Changing a minibinder against an Spx/MgsR family regulator

The target was an Spx/MgsR family transcriptional regulator.

Target sequence: MLKVYGIKNCNSMKKAFDLLNELGLQYEFHDYKKQGIDAESVKKWLDEKGADLILNKKGTTWKKLSEQEQQHALASEENLIETLVNHTSMIKRPVITDGTVKVVGFDEAQIRALK

Starting binder sequence: GLTEELKEKIKEEFYKFLEEYRRKGGKIKVREFLAEVNEDIEEYGSREADIDIEVNDEGEEYEFEMIAEVNKSKEEIAQEVGKELLEFLLESLQ

Computed backbone of the complex, before any changes:
């Protein structure tokens, strides 16, 4: 079962849903805004893909943090997990899993490869 | 800097498109417009601007992400982004 993590009102998410539906792939959507995310999932994703791929440093939420807050978040995996659980908009979207992480961010080729 | 100039041009173009759609009875009320522009020049064959925009409409948050090639003028980029952003918002309200 594919699980798609992210937020509903995002153009990258819309593109991902449209493509998954076009391909006839079934999935369960996990909405960060409604459900949050557990630390175990974030740790697993960080261990599998690394912070550079999982952490969205380009968005407004990360940019609103002070330099000290950003340094604290990056000081350890434990700190980064806590930061991402408390600010799910800093987690890149979508994250698509099927047991393990398959796609991070919208990527048409990687999503098509799920079929 | 140049990224701040692009942010302002994007905002200007988006509001121009928005005003046109409001004249047709559009119901998008932009309470907050936040934009970040990040220029990625790590690989010079791939000169791109990463554009991330957050818009609030009556308590609903919308997040918009786009990559624009910087071989276009700032005016062209801003027009493209503004139009794409409005189109996304209109589709989301269907």
């Amino acid at each position: 079962m594919l699980k798609v993590y992210g937020i509903k009102n995002c153009n990258s998410m819309k593109k991902a849903f449209d493509l998954l539906n076009e391909l006839g792939l079934q999935y369960e959507f996990h909405d960060y805004k409604k459900q949050g995310i557990d630390a175990e999932s974030v740790k697993k994703w960080l261990d599998e893909k690394g912070a550079d791929l999982i952490l969205n440093k380009k968005g407004t939420t990360w940019k609103k943090l002070s330099e000290q807050e950003q340094q604290h978040a990056l000081a350890s995996e434990e700190n980064l997990i806590e930061t991402l659980v408390n600010h799910t908009s800093m987690i890149k979207r979508p994250v698509i899993t099927d047991g393990t992480v398959k796609v991070v961010g919208f990527d048409e080729a990687q999503i098509r490869a799920l079929k | 800097g140049l990224t701040e100039e692009l942010k302002e041009k994007i905002k200007e173009e988006f509001y121009k498109f928005l005003e046109e759609y409001r004249r047709k009875g559009g119901k998008i009320k932009v309470r907050e417009f936040l934009a970040e522009v990040n220029e990625d020049i790590e690989e010079y064959g791939s000169r791109e601007a990463d554009i991330d925009i957050e818009v609030n409409d009556e308590g609903e948050e919308y997040e918009f992400e786009m990559i624009a090639e910087v071989n276009k003028s700032k005016e062209e980029i801003a027009q493209e982004v503004g139009k794409e952003l409005l189109e996304f918002l209109l589709e989301s309200l269907q």

All structures and outcomes here were predicted by computer and have not been tested experimentally.

The first variant combined F64Y and E65Q in the binder's third strand. F64 had rested against target N11, while E65 had hydrogen bonded to N11 and S12 and formed a salt bridge with R93. The pair was expected to leave the complex about as strong, so the starting design remained the running best. Y64 still lay against N11 and Q65 kept the backbone bond, suggesting that the lost links to S12 and R93 were dispensable.

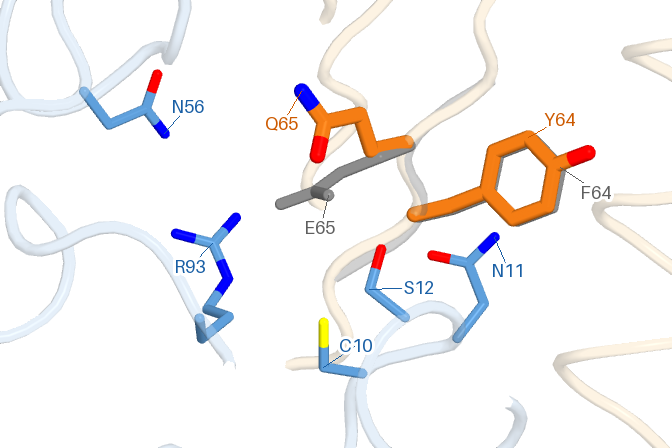
F64Y and E65Q near target N11, S12 and R93, with old side chains gray, new ones orange and target residues blue. Throughout, dashed lines are the polar contacts of just the one model drawn; the text follows the consensus of the predictions, so the two can differ.

E60T replaced a third-strand glutamate that hydrogen bonded to target N9. This form was predicted to perform far worse than the running best. It could not be placed reliably on the target; perhaps threonine's short, branched side chain suited this spot poorly.

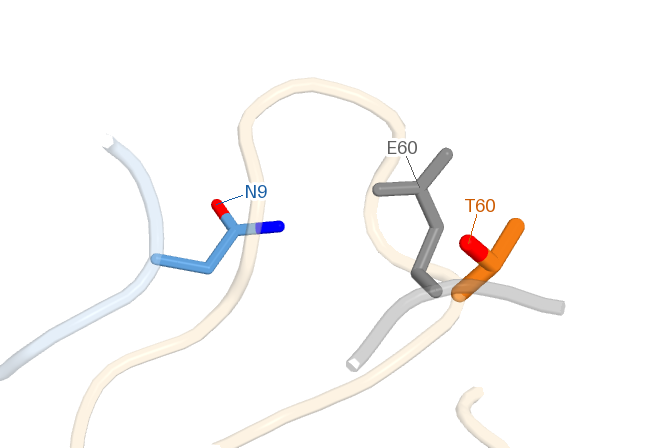
E60T overlaid on the earlier pose, beside target N9.

F64Q removed the ring lying against target N11. The variant was modelled as binding far worse. Its position on the target became uncertain, and since tyrosine had been tolerated, an aromatic ring probably supported the interface or the binder's own fold.

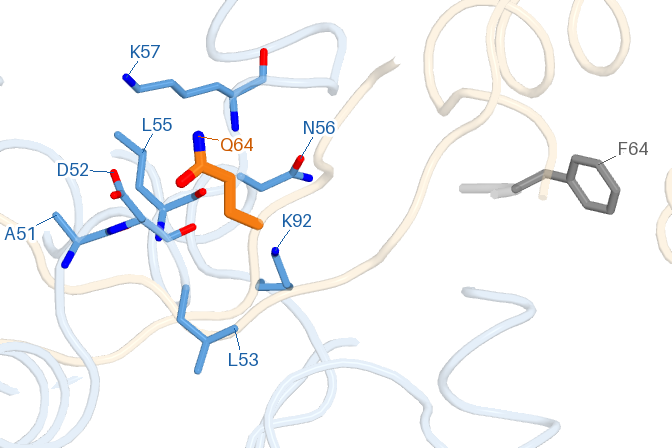
F64Q overlaid on the earlier pose, with target L55, N56 and K57.

In the first strand, E36Q neutralized a glutamate that touched target T60 and K63. In the model, this left the binder much worse at binding. No dependable arrangement emerged. Glutamine is nearly the same size as glutamate, so the negative charge near the target lysine was probably what mattered.

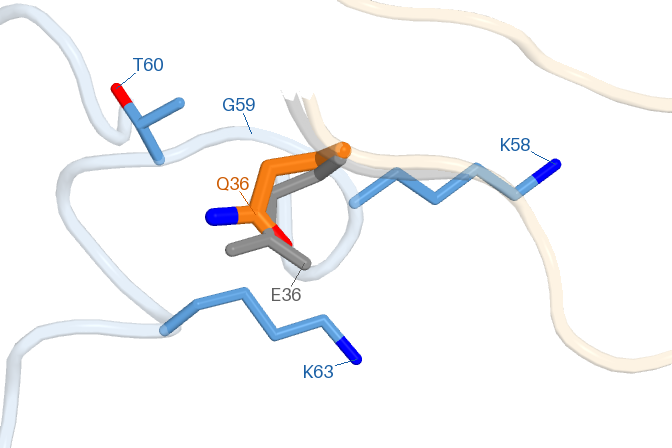
E36Q overlaid on the earlier pose, near target T60 and K63.

T3L and Y62Q came together. T3, in the first helix, had no lasting target contact, and Y62, in the third strand, leaned on target N9. Predicted affinity fell sharply. The complex was poorly defined, possibly through loss of the ring, although this variant could not separate the changes.

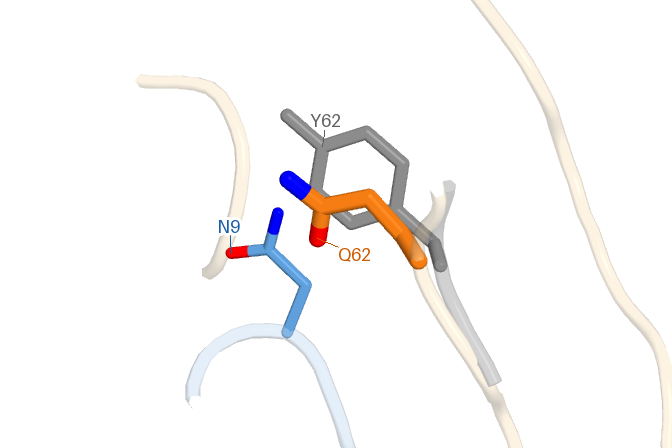
Y62Q overlaid on the earlier pose, beside target N9.

D50W was paired with F88N. D50, in the second strand, had a salt bridge to target K58, and F88, in the second helix, covered target C10 and N11. The pair was predicted to destabilize the complex severely. No trustworthy placement was found, and either the lost charge or the lost hydrophobic cover could have been responsible.

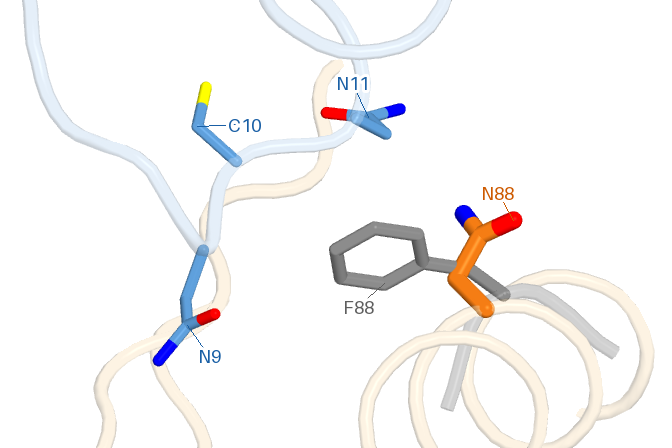
F88N overlaid on the earlier pose, near target N9, C10 and N11.

E36Q, at the contact with target T60 and K63, was then combined with E63M. In the third strand, binder E63 had made backbone hydrogen bonds with target N9 and N11, touched I7, hydrogen bonded to S89 and formed a salt bridge with R93. The combination was expected to weaken the complex. The binding geometry was again unsettled, which E36Q alone could explain.

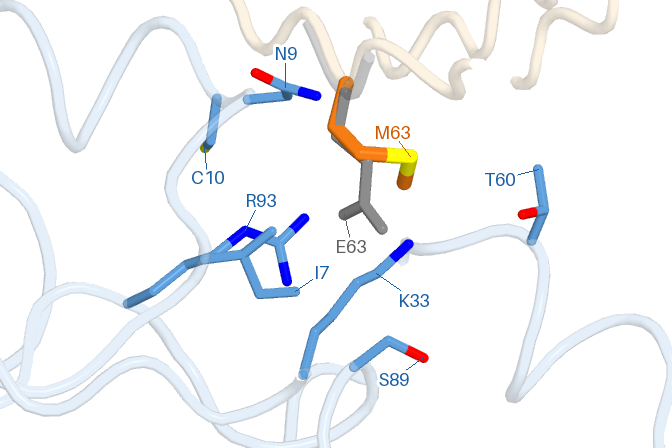
E63M near target I7, N9, S89 and R93.

E61M replaced a third-strand residue with a backbone hydrogen bond to target N9 and a salt bridge to K33. This form was predicted to perform on a par with the running best. Methionine only grazed those residues, so the salt bridge apparently contributed little.

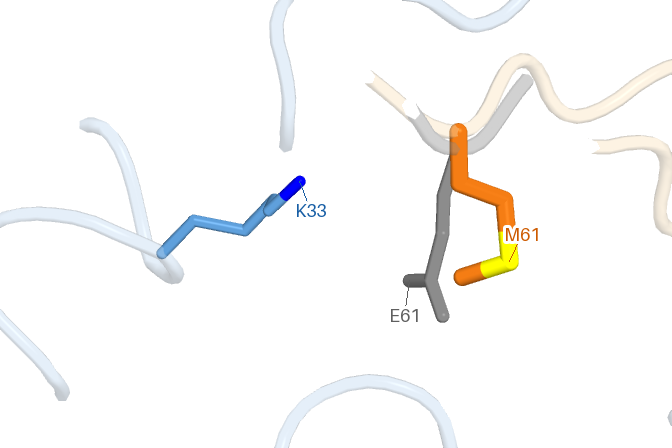
E61M beside target K33.

Y62Q was next made alone, removing the ring against target N9. The variant was modelled as performing worse than the running best. It had no well-defined position on the target, suggesting that a flexible amide could not replace the flat aromatic surface.

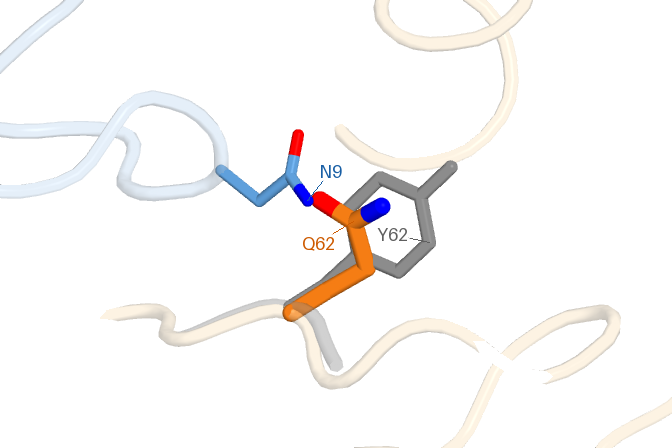
Y62Q beside target N9.

E63D shortened the acid that reached target I7, S89 and R93 while its backbone paired with N9 and N11. In the model, the binder became far worse at binding. The complex could not be predicted with confidence. Aspartate holds its charge close to the backbone and favors strands poorly, so it may have disturbed that pairing.

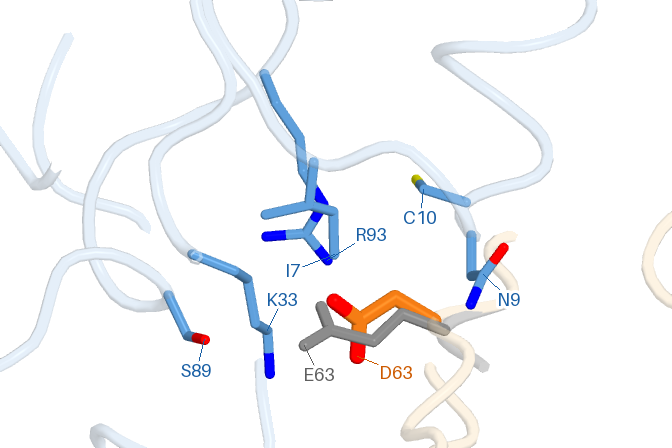
E63D overlaid on the earlier pose, near target N9, S89 and R93.

D50E lengthened the acid paired with target K58. Predicted affinity was essentially unaltered. Glutamate kept both the contact and the salt bridge, probably because the flexible lysine could accommodate either length.

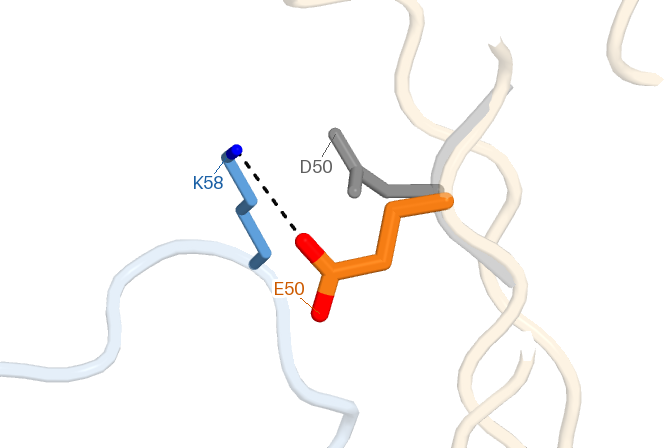
D50E beside target K58.

E54T and E60Q changed a second-strand residue hydrogen bonded to target T60 and a third-strand residue hydrogen bonded to target N9. Together they were predicted to leave stability about the same. T54 kept the bond and nestled against the target threonine, whereas Q60 hardly reached N9, and binder E91 lost contact with target K14. The bond to N9 therefore seemed unnecessary, and its loss an unlikely explanation for E60T.

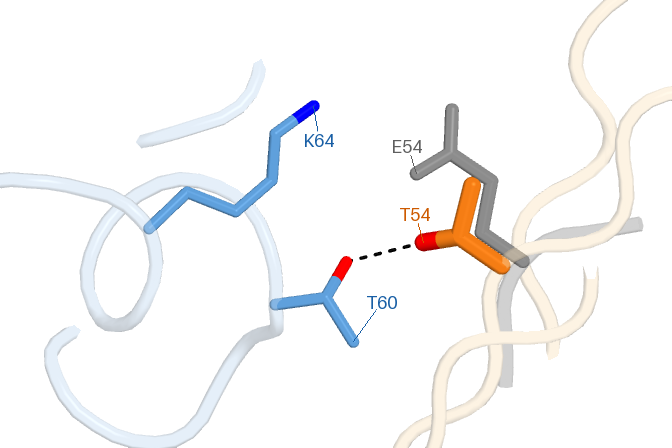
E54T near target T60 and K64.

D52Q replaced a second-strand aspartate that touched only target G59. It was expected to strengthen the complex and became the running best. Glutamine lay along target K58 and G59 and hydrogen bonded to N56 and the G59 backbone. Its extra length and its amide, which both donates and accepts hydrogen bonds, probably suited this loop.

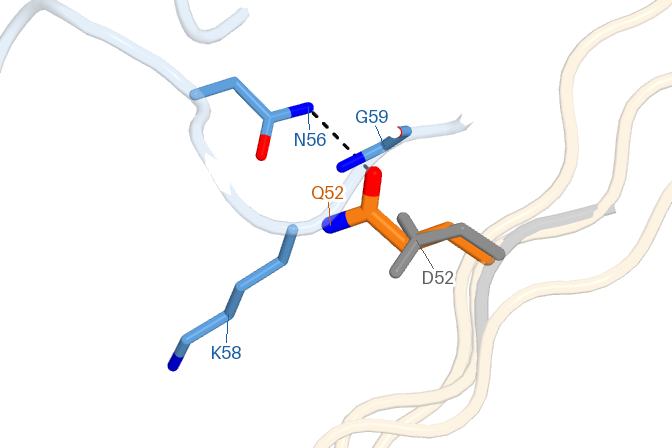
D52Q with target N56, K58 and G59.

On that background, Y62F and E65D changed the ring against target N9 and the acid linked to N11, S12 and R93. This form was predicted to perform about as well as the running best and was not kept. F62 still met N9, suggesting that the hydroxyl was optional. D65 retained the backbone bond and salt bridge but lost S12, while binder E36 gained a salt bridge to target K63.

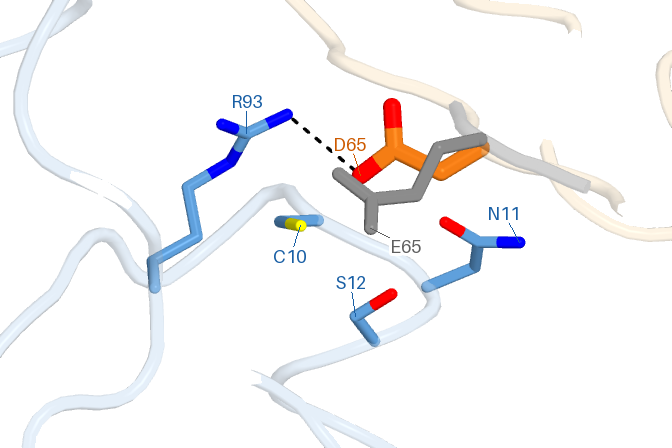
E65D near target N11, S12 and R93.

D50E and E63M altered the acids paired with target K58 and R93, respectively. The variant was modelled as roughly matching the running best and was also set aside. E50 kept its salt bridge, and E36 again formed one with target K63. M63 kept the backbone bonds to target N9 and N11 and lay against I7, C10 and R93, so charge seemed unnecessary at this position.

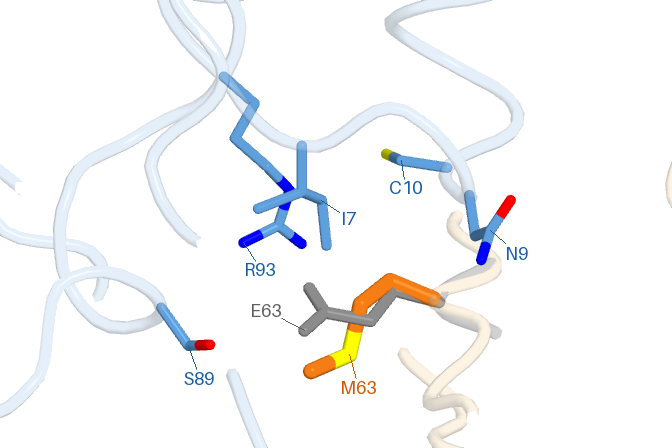
E63M near target I7, C10 and R93.

D57V changed a second-strand residue with no persistent target contact. In the model, it made the binder far better at binding, and it became the running best. Valine made no lasting contact either, and binder E60 lost its bond to target N9, so the contacts did not explain the gain. Valine favors strands much more than aspartate does and may have steadied the binder's sheet.

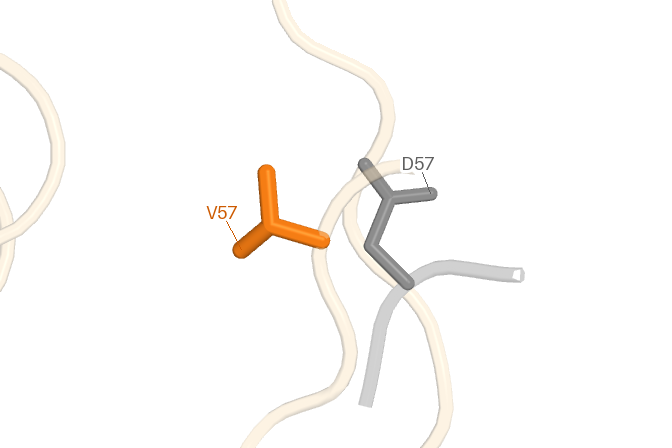
D57V, with no target residue close enough to be drawn.

E63A and E91A followed. E63 had touched target I7 and C10, bridged to R93 and paired through its backbone with N9 and N11; E91, in the second helix, had only brushed target K14. Predicted affinity improved, and both changes entered the running best. A63 kept the backbone bonds and the C10 contact, while A91 made no regular contact. Removing acids from an already acidic binder may have helped, but neither change could be credited alone.

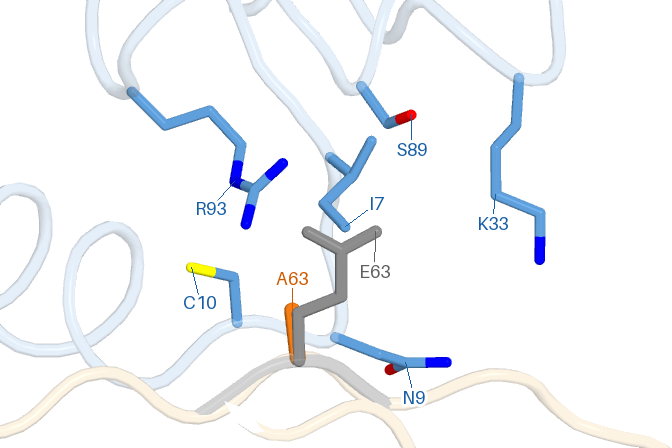
E63A near target N9, C10 and R93.

E36R and Q52K replaced the glutamate that touched target T60 and bridged to K63, and the glutamine that engaged target N56, K58 and G59. The pair was predicted to destabilize the complex greatly and was not kept. R36 touched only T60, and K52 only G59. Repulsion by the target's lysines and the lost polar bonds were likely causes, though each change's share was unknown.

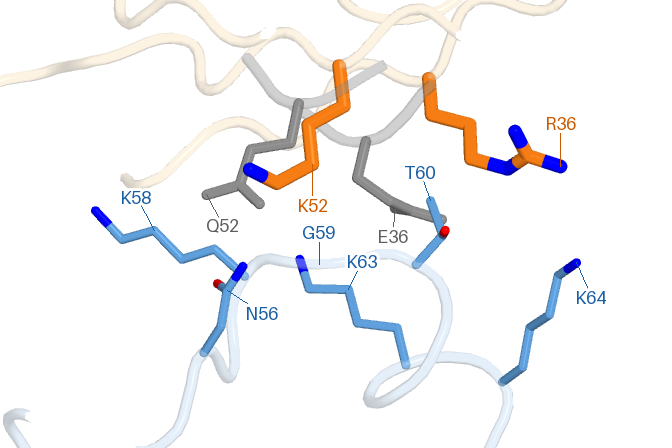
E36R and Q52K near target N56, K58, G59, T60 and K63.

The overall best design carried D52Q, D57V, E63A and E91A. It was predicted to bind far better than the starting design, with a confidently modelled interface.

Final binder sequence: GLTEELKEKIKEEFYKFLEEYRRKGGKIKVREFLAEVNEDIEEYGSREADIQIEVNVEGEEYAFEMIAEVNKSKEEIAQEVGKELLEFLLASLQ

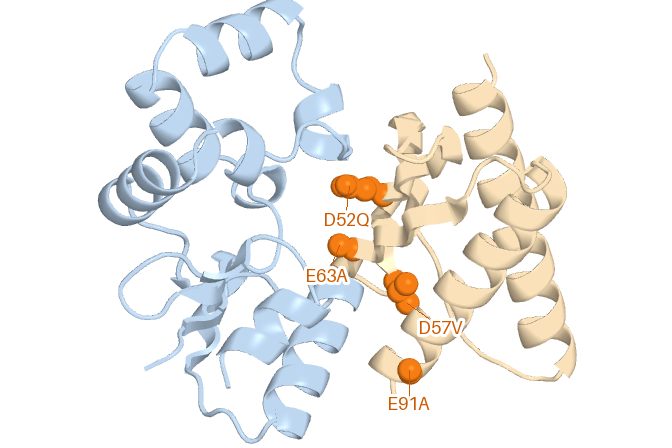
The final complex, with the target pale blue, the binder pale orange and the changed side chains as orange spheres.

Against this target, the predictions favored a binder strand whose backbone, at positions 61, 63 and 65, hydrogen bonded to target N9 and N11. Aromatic residues at binder positions 62 and 64 suited that strand, with either phenylalanine or tyrosine tolerated. Position 63 accepted glutamate, methionine or alanine, and the salt bridges from 61 and 65 appeared optional. Binder F88 covered target C10 and N11, although it was never tested alone.

Around target N56 to K63, the predictions favored acidic and neutral polar partners: glutamate at binder position 36, either acid at 50, glutamine at 52, and glutamate or threonine at 54. Binder N38 hydrogen bonded to target K58 and K63, and D40 bridged to K58, but neither was varied. Away from direct contact, valine was favored at 57. The changes to avoid, on these predictions, were glutamine at 36, 62 or 64, threonine at 60, aspartate at 63, D50W together with F88N, and paired positive charges at 36 and 52 facing the target's lysines.